The target is hypoxia-inducible factor 1-alpha-like from Salmoninae.

Target sequence: MTPERERRRIMSCEAARARRRAESQVLIDMSQLLPLPSSLRPQLDKPSIIRLTISYLRIHTLLSGFADRQTWERRDEEGERDTWE

Starting binder sequence: SSKEMKKRLEEALRQLEALEASGGGGIPPELLRLMILMARLFILMEEEEEEEEEEEEEEDEEEYEEALANAPALQRTFISAVRRILRRAARNQ

Computed backbone of the complex, before any changes:
């Protein structure tokens, strides 16, 4: 292993640590914005925070769409057969 | 690929930041901030994945976690949510 390769490896490791710290800070900020009990926040890991955030976004957009959509219609994408007997 | 997903995430972030700067278009401020943070998180995750590809050439230890195995699906779901929010914001104007 050459000295230049070792320097590059060290610099790459420092960049990775900085990225992980940035990720941790973003996750903390996200967890504080979620409507969660404060006792639950310390138990959340990264995948859980991501999933909860996406679920929250879907619920919020769904509720808005539900309130705006008086007539539920999937916009008959191909007007298929609809009655069967 | 991960490069295409990163570009989509960066575009989403740009659009969300522009919406925030223009007053949010009726979107709750906390929701908009949360979307911005999520976009930033996913971009950071993509940059980490790019670094792992380089380290794989150098044989570093930290392999992909199962926690990242579902990231592409979550990212697609998030992009869909962003598009719905942006469309709703345009309608509120």
């Amino acid at each position: 292993m050459t000295p230049e390769r070792e320097r590059r490896r060290i610099m790459s490791c420092e960049a990775a640590r900085a990225r992980r710290r940035a990720e941790s800070q973003v996750l903390i900020d996200m967890s504080q914005l979620l409507p969660l009990p404060s006792s639950l926040r310390p138990q959340l890991d990264k995948p859980s925070i991501i999933r909860l955030t996406i679920s929250y976004l879907r619920i919020h957009t769904l509720l808005s769409g539900f309130a705006d959509r008086q007539t539920w219609e999937r916009r008959d994408e191909e007007g298929e057969r609809d009655t069967w007997e | 690929s991960s490069k295409e997903m990163k570009k989509r995430l960066e575009e989403a972030l740009r659009q969300l930041e522009a919406l925030e700067a223009s007053g949010g278009g009726g979107i709750p401020p906390e929701l908009l901030r949360l979307m911005i943070l999520m976009a930033r998180l996913f971009i950071l995750m993509e940059e980490e994945e790019e670094e792992e590809e380089e380290e794989e050439e150098e044989e570093d230890e930290e392999e992909y976690e199962e926690a990242l195995a579902n990231a592409p699906a979550l990212q697609r779901t998030f992009i869909s949510a962003v598009r719905r929010i942006l469309r709703r914001a345009a309608r509120n104007q």

All structures here, and all judgments of whether a mutation strengthens, weakens or maintains binding, come from computation rather than measurement.

The first trial changes the binder's leucine 31 to isoleucine, threonine 77 to aspartate and alanine 81 to isoleucine. The variant is predicted to bind better. In the binder's second helix, Ile31 keeps leucine's contacts with target Tyr56, Leu57 and His60. In the third helix, Asp77 gives up threonine's contact with target Ile54 but forms a salt bridge with Arg58, while Ile81 reaches target Leu57 and Arg58, where alanine only grazed Thr61. The charge pair and the larger hydrophobic side chain may both help. All three mutations are carried forward.

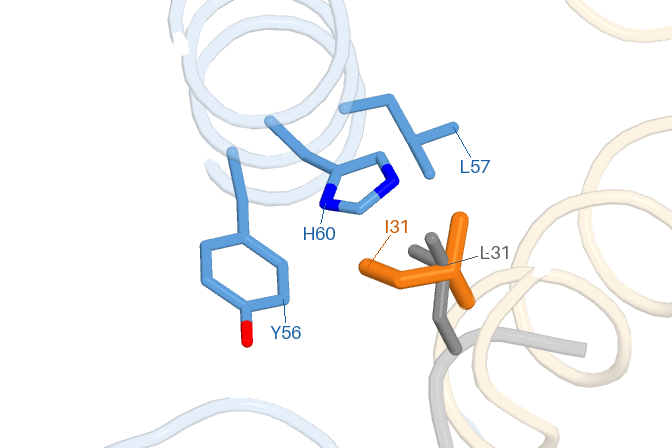
Leucine 31 to isoleucine beside target Tyr56, Leu57 and His60, with the old side chain gray, the new one orange and target residues blue. These views use one predicted model apiece and draw its polar contacts as dashes; the text counts only contacts that most of the models share.

The next trial changes phenylalanine 42 to arginine and glutamate 58 to glycine. Predicted binding is essentially unchanged, and neither is kept. Both lie in the second helix, where Phe42 rests against target Ile50. Arg42 makes no lasting target contact, nor does binder position 58 in either form. The aromatic contact with Ile50 therefore appears dispensable.

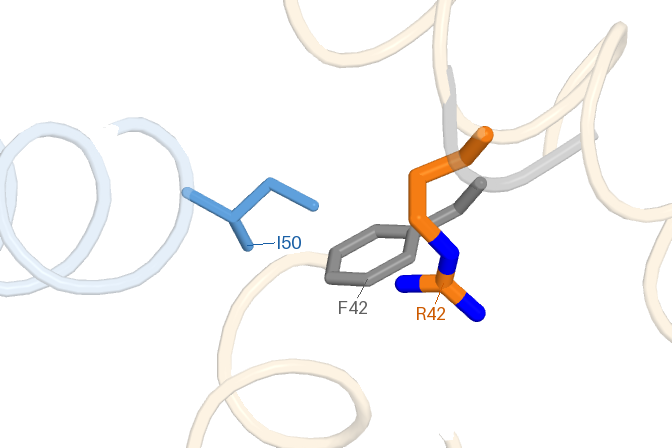
Phenylalanine 42 to arginine, with target Ile50.

Changing arginine 8 to leucine in the first helix and glutamine 75 to methionine in the third is computed to be favorable. Neither position holds a steady contact with the target, before or after. Elsewhere, binder Leu74 gains a contact with target Ile54 as binder Met38 loses one. The contacts do not explain the gain, though an effect on the binder's own fold is possible. Both mutations join the best design so far.

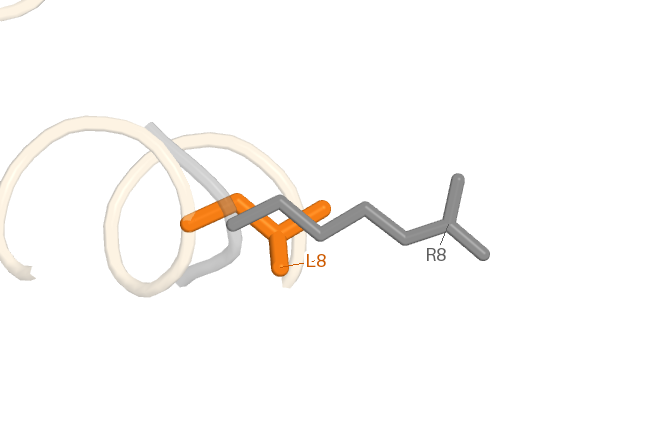
Arginine 8 to leucine, with no target residue close enough to be drawn.

A variant combining phenylalanine 42 to tyrosine, glutamate 47 to aspartate and asparagine 70 to glutamine is predicted to bind worse and is set aside. Tyr42 only brushes target Ile50 and Ile54, whereas Asp47 settles against target Arg19 and Gln70, in a loop, gains a hydrogen bond to target Arg51. Since the Ile50 contact was lost earlier without evident cost, its weakening is a poor explanation, and the cause remains unclear.

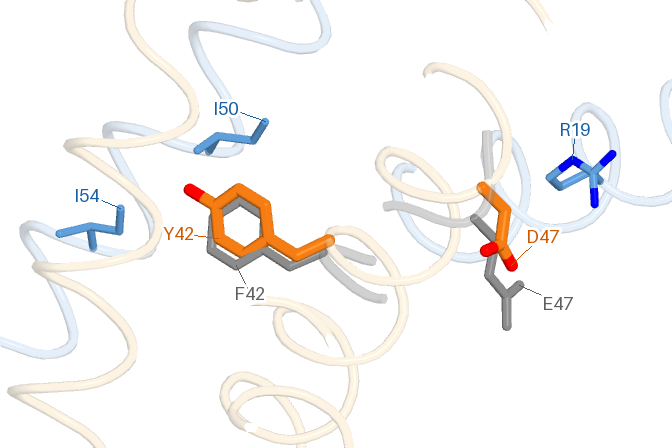
Phenylalanine 42 to tyrosine and glutamate 47 to aspartate, with target Arg19, Ile50 and Ile54.

With leucine 34 to isoleucine and arginine 88 to tyrosine, predicted binding stays about level, so the best design so far stands. In the second helix, Ile34 retains target Leu33 and Tyr56 but exchanges Met30 and Thr53 for Leu57. In the third, Tyr88 lies against target Phe66, replacing arginine's contact with Ser64 and salt bridge to Asp68. Isoleucine may be tolerated because it preserves leucine's size and hydrophobic character.

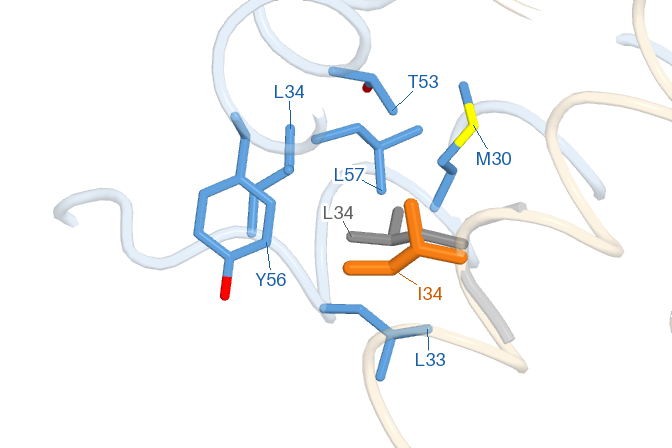
Leucine 34 to isoleucine among target Met30, Leu33, Leu34, Thr53, Tyr56 and Leu57.

The following trial changes leucine 34 to methionine, isoleucine 81 to tyrosine and arginine 88 to glutamine. Predicted binding is sharply reduced, and the variant is dropped. Met34 trades target Met30 for Leu34 and Leu57, Tyr81 shifts from target Arg58 to Thr61, and Gln88 loses hold of the target. Binder Leu41 also separates from target Leu27 and Met30. The larger side chains may disturb the seating of the helices, but no single mutation can be blamed.

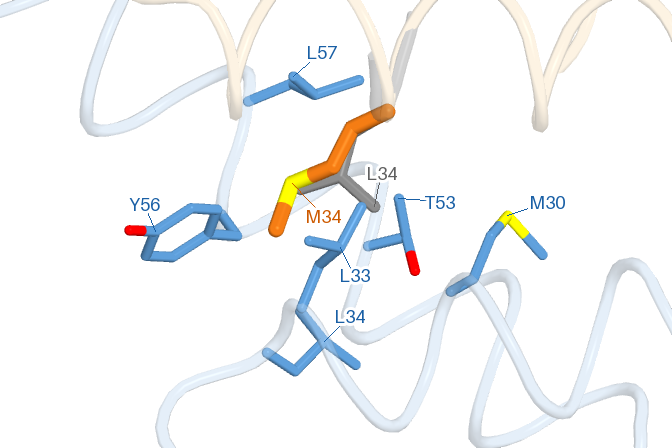
Leucine 34 to methionine, with target Met30, Leu33, Leu34, Thr53, Tyr56 and Leu57.

Mutating glutamate 17 to lysine and arginine 88 to glutamate gives a design that is predicted to bind better. Position 17, in the first helix, makes no steady target contact with either side chain. Glu88 forfeits the salt bridge to target Asp68 but forms a hydrogen bond with Ser64, and binder Ile85 comes against target Thr61. A carboxylate suits a serine hydroxyl, although this trial cannot show which mutation matters. Both are carried forward.

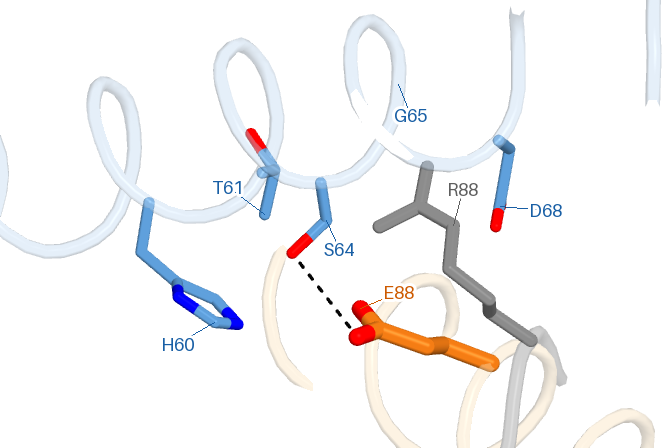
Arginine 88 to glutamate near target His60, Thr61, Ser64 and Asp68.

Glutamate 30 to phenylalanine, together with isoleucine 81 to tyrosine, is computed to be unfavorable and is not kept. Phe30, in the second helix, leans on target Tyr56, and Tyr81 forms hydrogen bonds with target Thr61 and the backbone of Leu57. Against these gains, binder Leu34 loses target Met30, binder Ile85 loses Thr61, and binder Arg91 loses its salt bridge to Asp68. Both variants containing Tyr81 have fared poorly, suggesting that the ring makes its contacts at the expense of others.

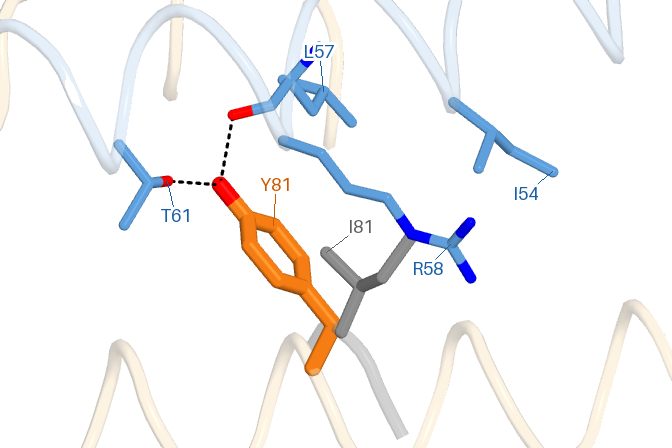
Isoleucine 81 to tyrosine, with target Ile54, Leu57, Arg58 and Thr61.

Next come glutamate 62 to proline and glutamate 88 to arginine. The pair is computed to be roughly neutral and is left behind. Loop position 62 has no stable target contact in either form, and the restored Arg88 touches target Ser64 without glutamate's hydrogen bond. Unless the proline masks a loss, that bond is probably not what drove the earlier improvement.

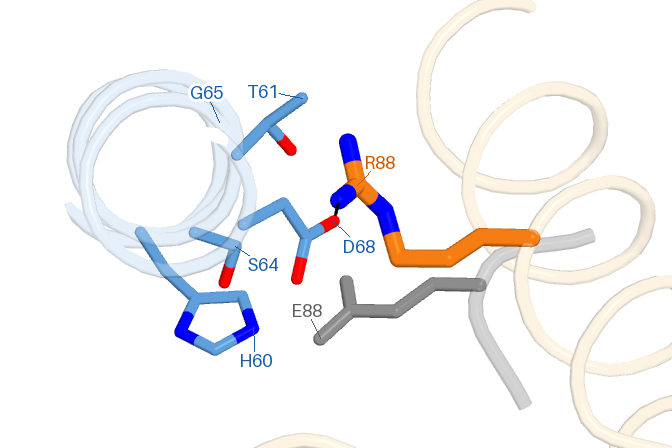
Glutamate 88 to arginine near target His60, Thr61, Ser64 and Asp68.

When isoleucine 31 to arginine is paired with glutamate 51 to lysine, the design is predicted to bind far worse and is discarded. Arg31 keeps target Leu57 and forms a hydrogen bond with His60, but loses Tyr56. Lys51, in the second helix, replaces a salt bridge to target Arg19 with a contact between positively charged side chains. A charge on a largely hydrophobic patch and repulsion from Arg19 are both plausible costs.

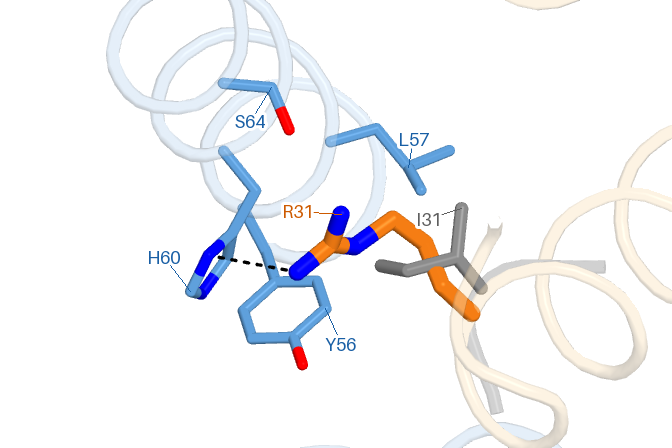
Isoleucine 31 to arginine beside target Tyr56, Leu57, His60 and Ser64.

Arginine 33 to lysine and glutamate 47 to alanine leave predicted binding much as it was, and neither is adopted. Lys33 meets target Leu33 more lightly than arginine did, while Ala47, like the glutamate, only skims target Arg19. These second-helix positions seem peripheral enough to accept shorter side chains.

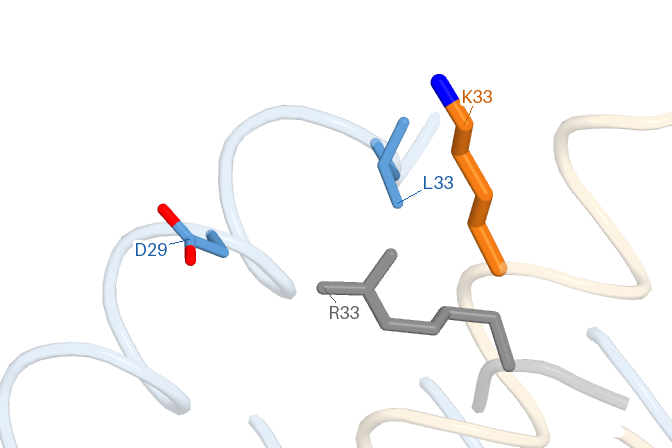
Arginine 33 to lysine, with target Asp29 and Leu33.

Another trial combines leucine 34 to lysine with phenylalanine 78 to tyrosine. Predicted binding is greatly reduced, and both are rejected. The complex cannot be modelled reliably, so the new contacts are unknown. In the best design so far, binder Leu34 nestles among target Met30, Leu33 and Tyr56, and Phe78, in the third helix, meets target Leu57. Burying a charge or a hydroxyl against these nonpolar surfaces would probably be costly.

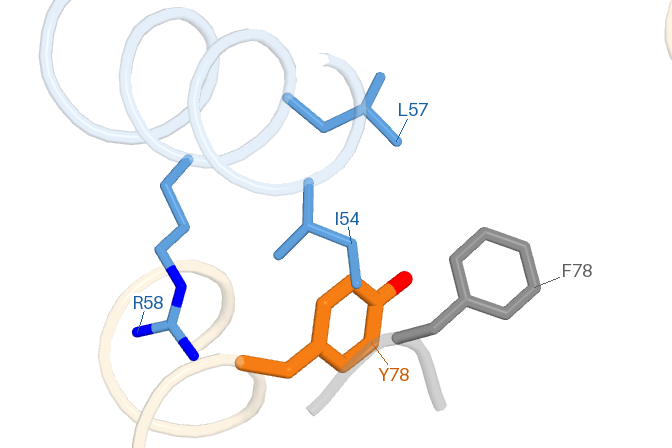
Phenylalanine 78 to tyrosine, with the variant laid onto the earlier design's pose beside target Ile54, Leu57 and Arg58.

Changing glutamate 48 to tyrosine and glutamate 51 to tyrosine has little effect on predicted binding, and the glutamates stay. Their respective salt bridges to target Arg20 and Arg19 disappear, as does the repulsion between binder Glu48 and target Glu23. Tyr51 lies along Arg19, Tyr48 makes only glancing contact, and binder Tyr64 reaches target Arg20 and Glu23. Aromatic contacts can apparently stand in for these charge pairs.

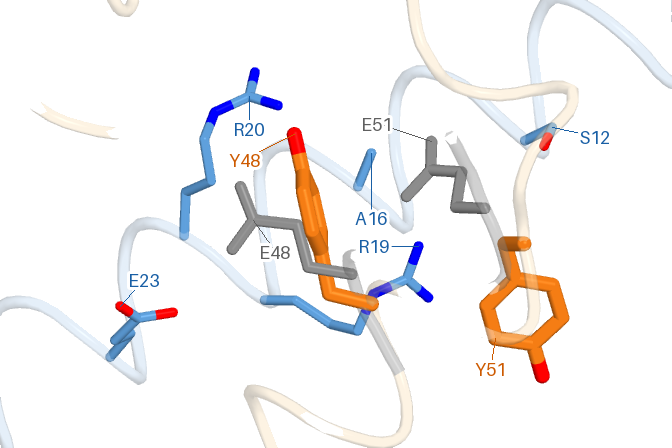
Glutamate 48 to tyrosine and glutamate 51 to tyrosine, with target Arg19, Arg20 and Glu23.

For methionine 38 to alanine with glutamate 48 to glutamine, predicted binding is likewise about the same, and the variant is not retained. Met38, in the second helix, spans target Met30, Ile50, Thr53 and Ile54, whereas alanine just reaches Met30 and Thr53. Gln48 sheds both the Arg20 salt bridge and the Glu23 repulsion. New contacts from binder Leu34 to target Leu57 and binder Phe78 to target Ile54 may offset the missing methionine.

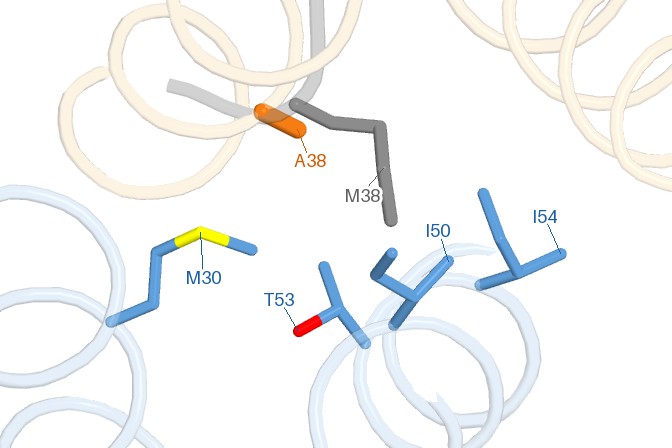
Methionine 38 to alanine among target Met30, Ile50, Thr53 and Ile54.

The combination of leucine 37 to valine, glutamate 58 to lysine and glutamate 65 to lysine is computed to be strongly unfavorable and is abandoned. Val37, in the second helix, still meets target Val26 and Met30 but no longer reaches Asp29. Valine is shorter than leucine and less suited to a helix, which may matter here. Neither lysine contacts the target steadily, but the charge reversals could weaken attraction to its basic residues.

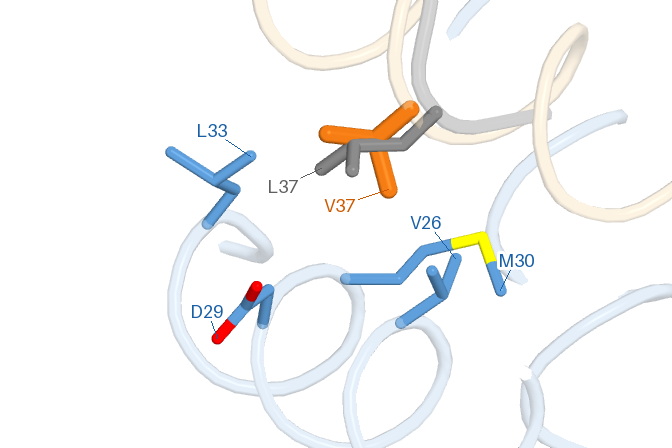
Leucine 37 to valine, with target Val26, Asp29, Met30 and Leu33.

A design with glutamate 66 to isoleucine and phenylalanine 78 to tryptophan is predicted to bind much worse and is not pursued. Loop residue 66 loses its faint contact with target Lys46, and Trp78, despite its size, makes only slight contact with target Leu57. Binder Leu41 and Met45 also lose target Val26 and Lys46, respectively. The larger ring may fit poorly, though the loop mutation could share responsibility.

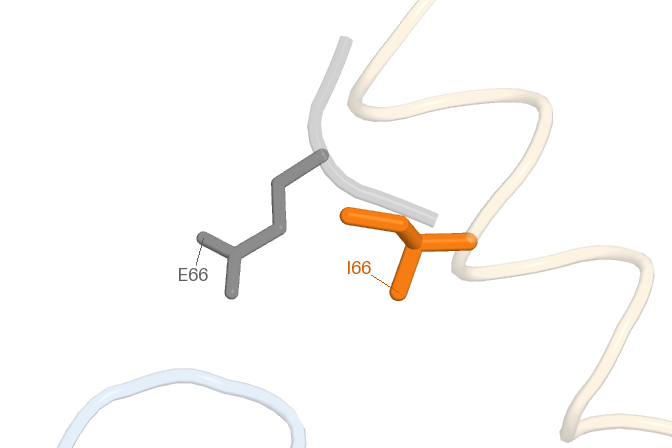
Glutamate 66 to isoleucine, with the old binder laid onto the new pose and no target residue close enough to be drawn.

With methionine 35 to arginine and glutamate 51 to valine, predicted binding is reduced, and neither is kept. In the second helix, Arg35 loses methionine's contact with target Leu57, and Val51 loses the salt bridge to target Arg19. The binder shifts, bringing its first helix against target Lys46, Pro47 and Arg51, while binder Met38 leaves target Ile50 and Thr53. Tyrosine at position 51 stayed against Arg19 and was tolerated, so losing that contact altogether, or the one with Leu57, may matter more than losing the charge pair.

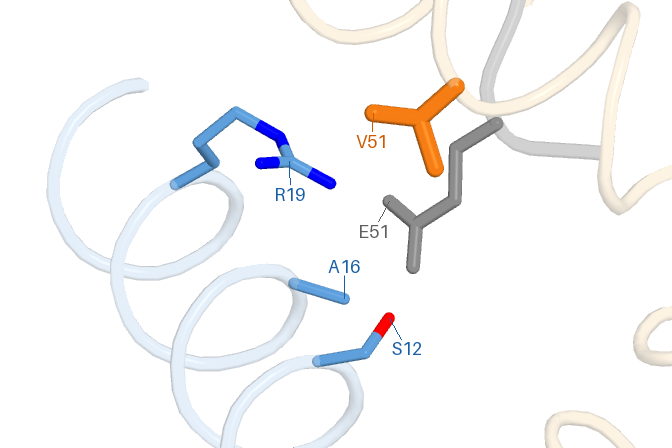
Glutamate 51 to valine, with target Ser12, Ala16 and Arg19.

The best design overall carries Leu8, Lys17, Ile31, Met75, Asp77, Ile81 and Glu88. It is predicted to bind far better than the starting design, and its interface is modelled with confidence.

Final binder sequence: SSKEMKKLLEEALRQLKALEASGGGGIPPEILRLMILMARLFILMEEEEEEEEEEEEEEDEEEYEEALANAPALMRDFISIVRRILREAARNQ

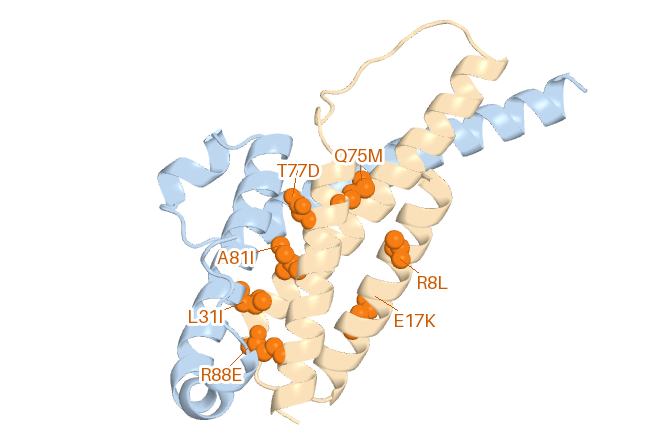
The whole final complex, with the target pale blue, the binder pale orange and side chains that differ from the start as orange spheres.

For this target, the predictions favor a hydrophobic face built from the binder's second and third helices. Binder Ile31, Leu34, Met35, Phe78 and Ile81 cover the target patch formed by Leu33, Tyr56 and Leu57, while binder Leu37, Met38 and Leu41 extend the interface over target Val26, Leu27, Met30 and Ile50. Medium-sized aliphatic side chains suit most of these positions, with phenylalanine preferred at 78. Around this core, the favored design pairs binder Asp77 with target Arg58 and places glutamate, or alternatively tyrosine, opposite target Arg19. Binder positions 33, 38, 42, 47, 48 and 88 each accept some substitution with little predicted change.

The predictions argue against positive charges at binder positions 31, 34, 35 and 51, tyrosine or tryptophan at 78, tyrosine at 81 and valine at 37. Each was tried only alongside other mutations, so these cautions are inferences. Across the trials, an added hydrogen bond is a poor guide to predicted binding, and preserving the fit of the hydrophobic face appears to matter more.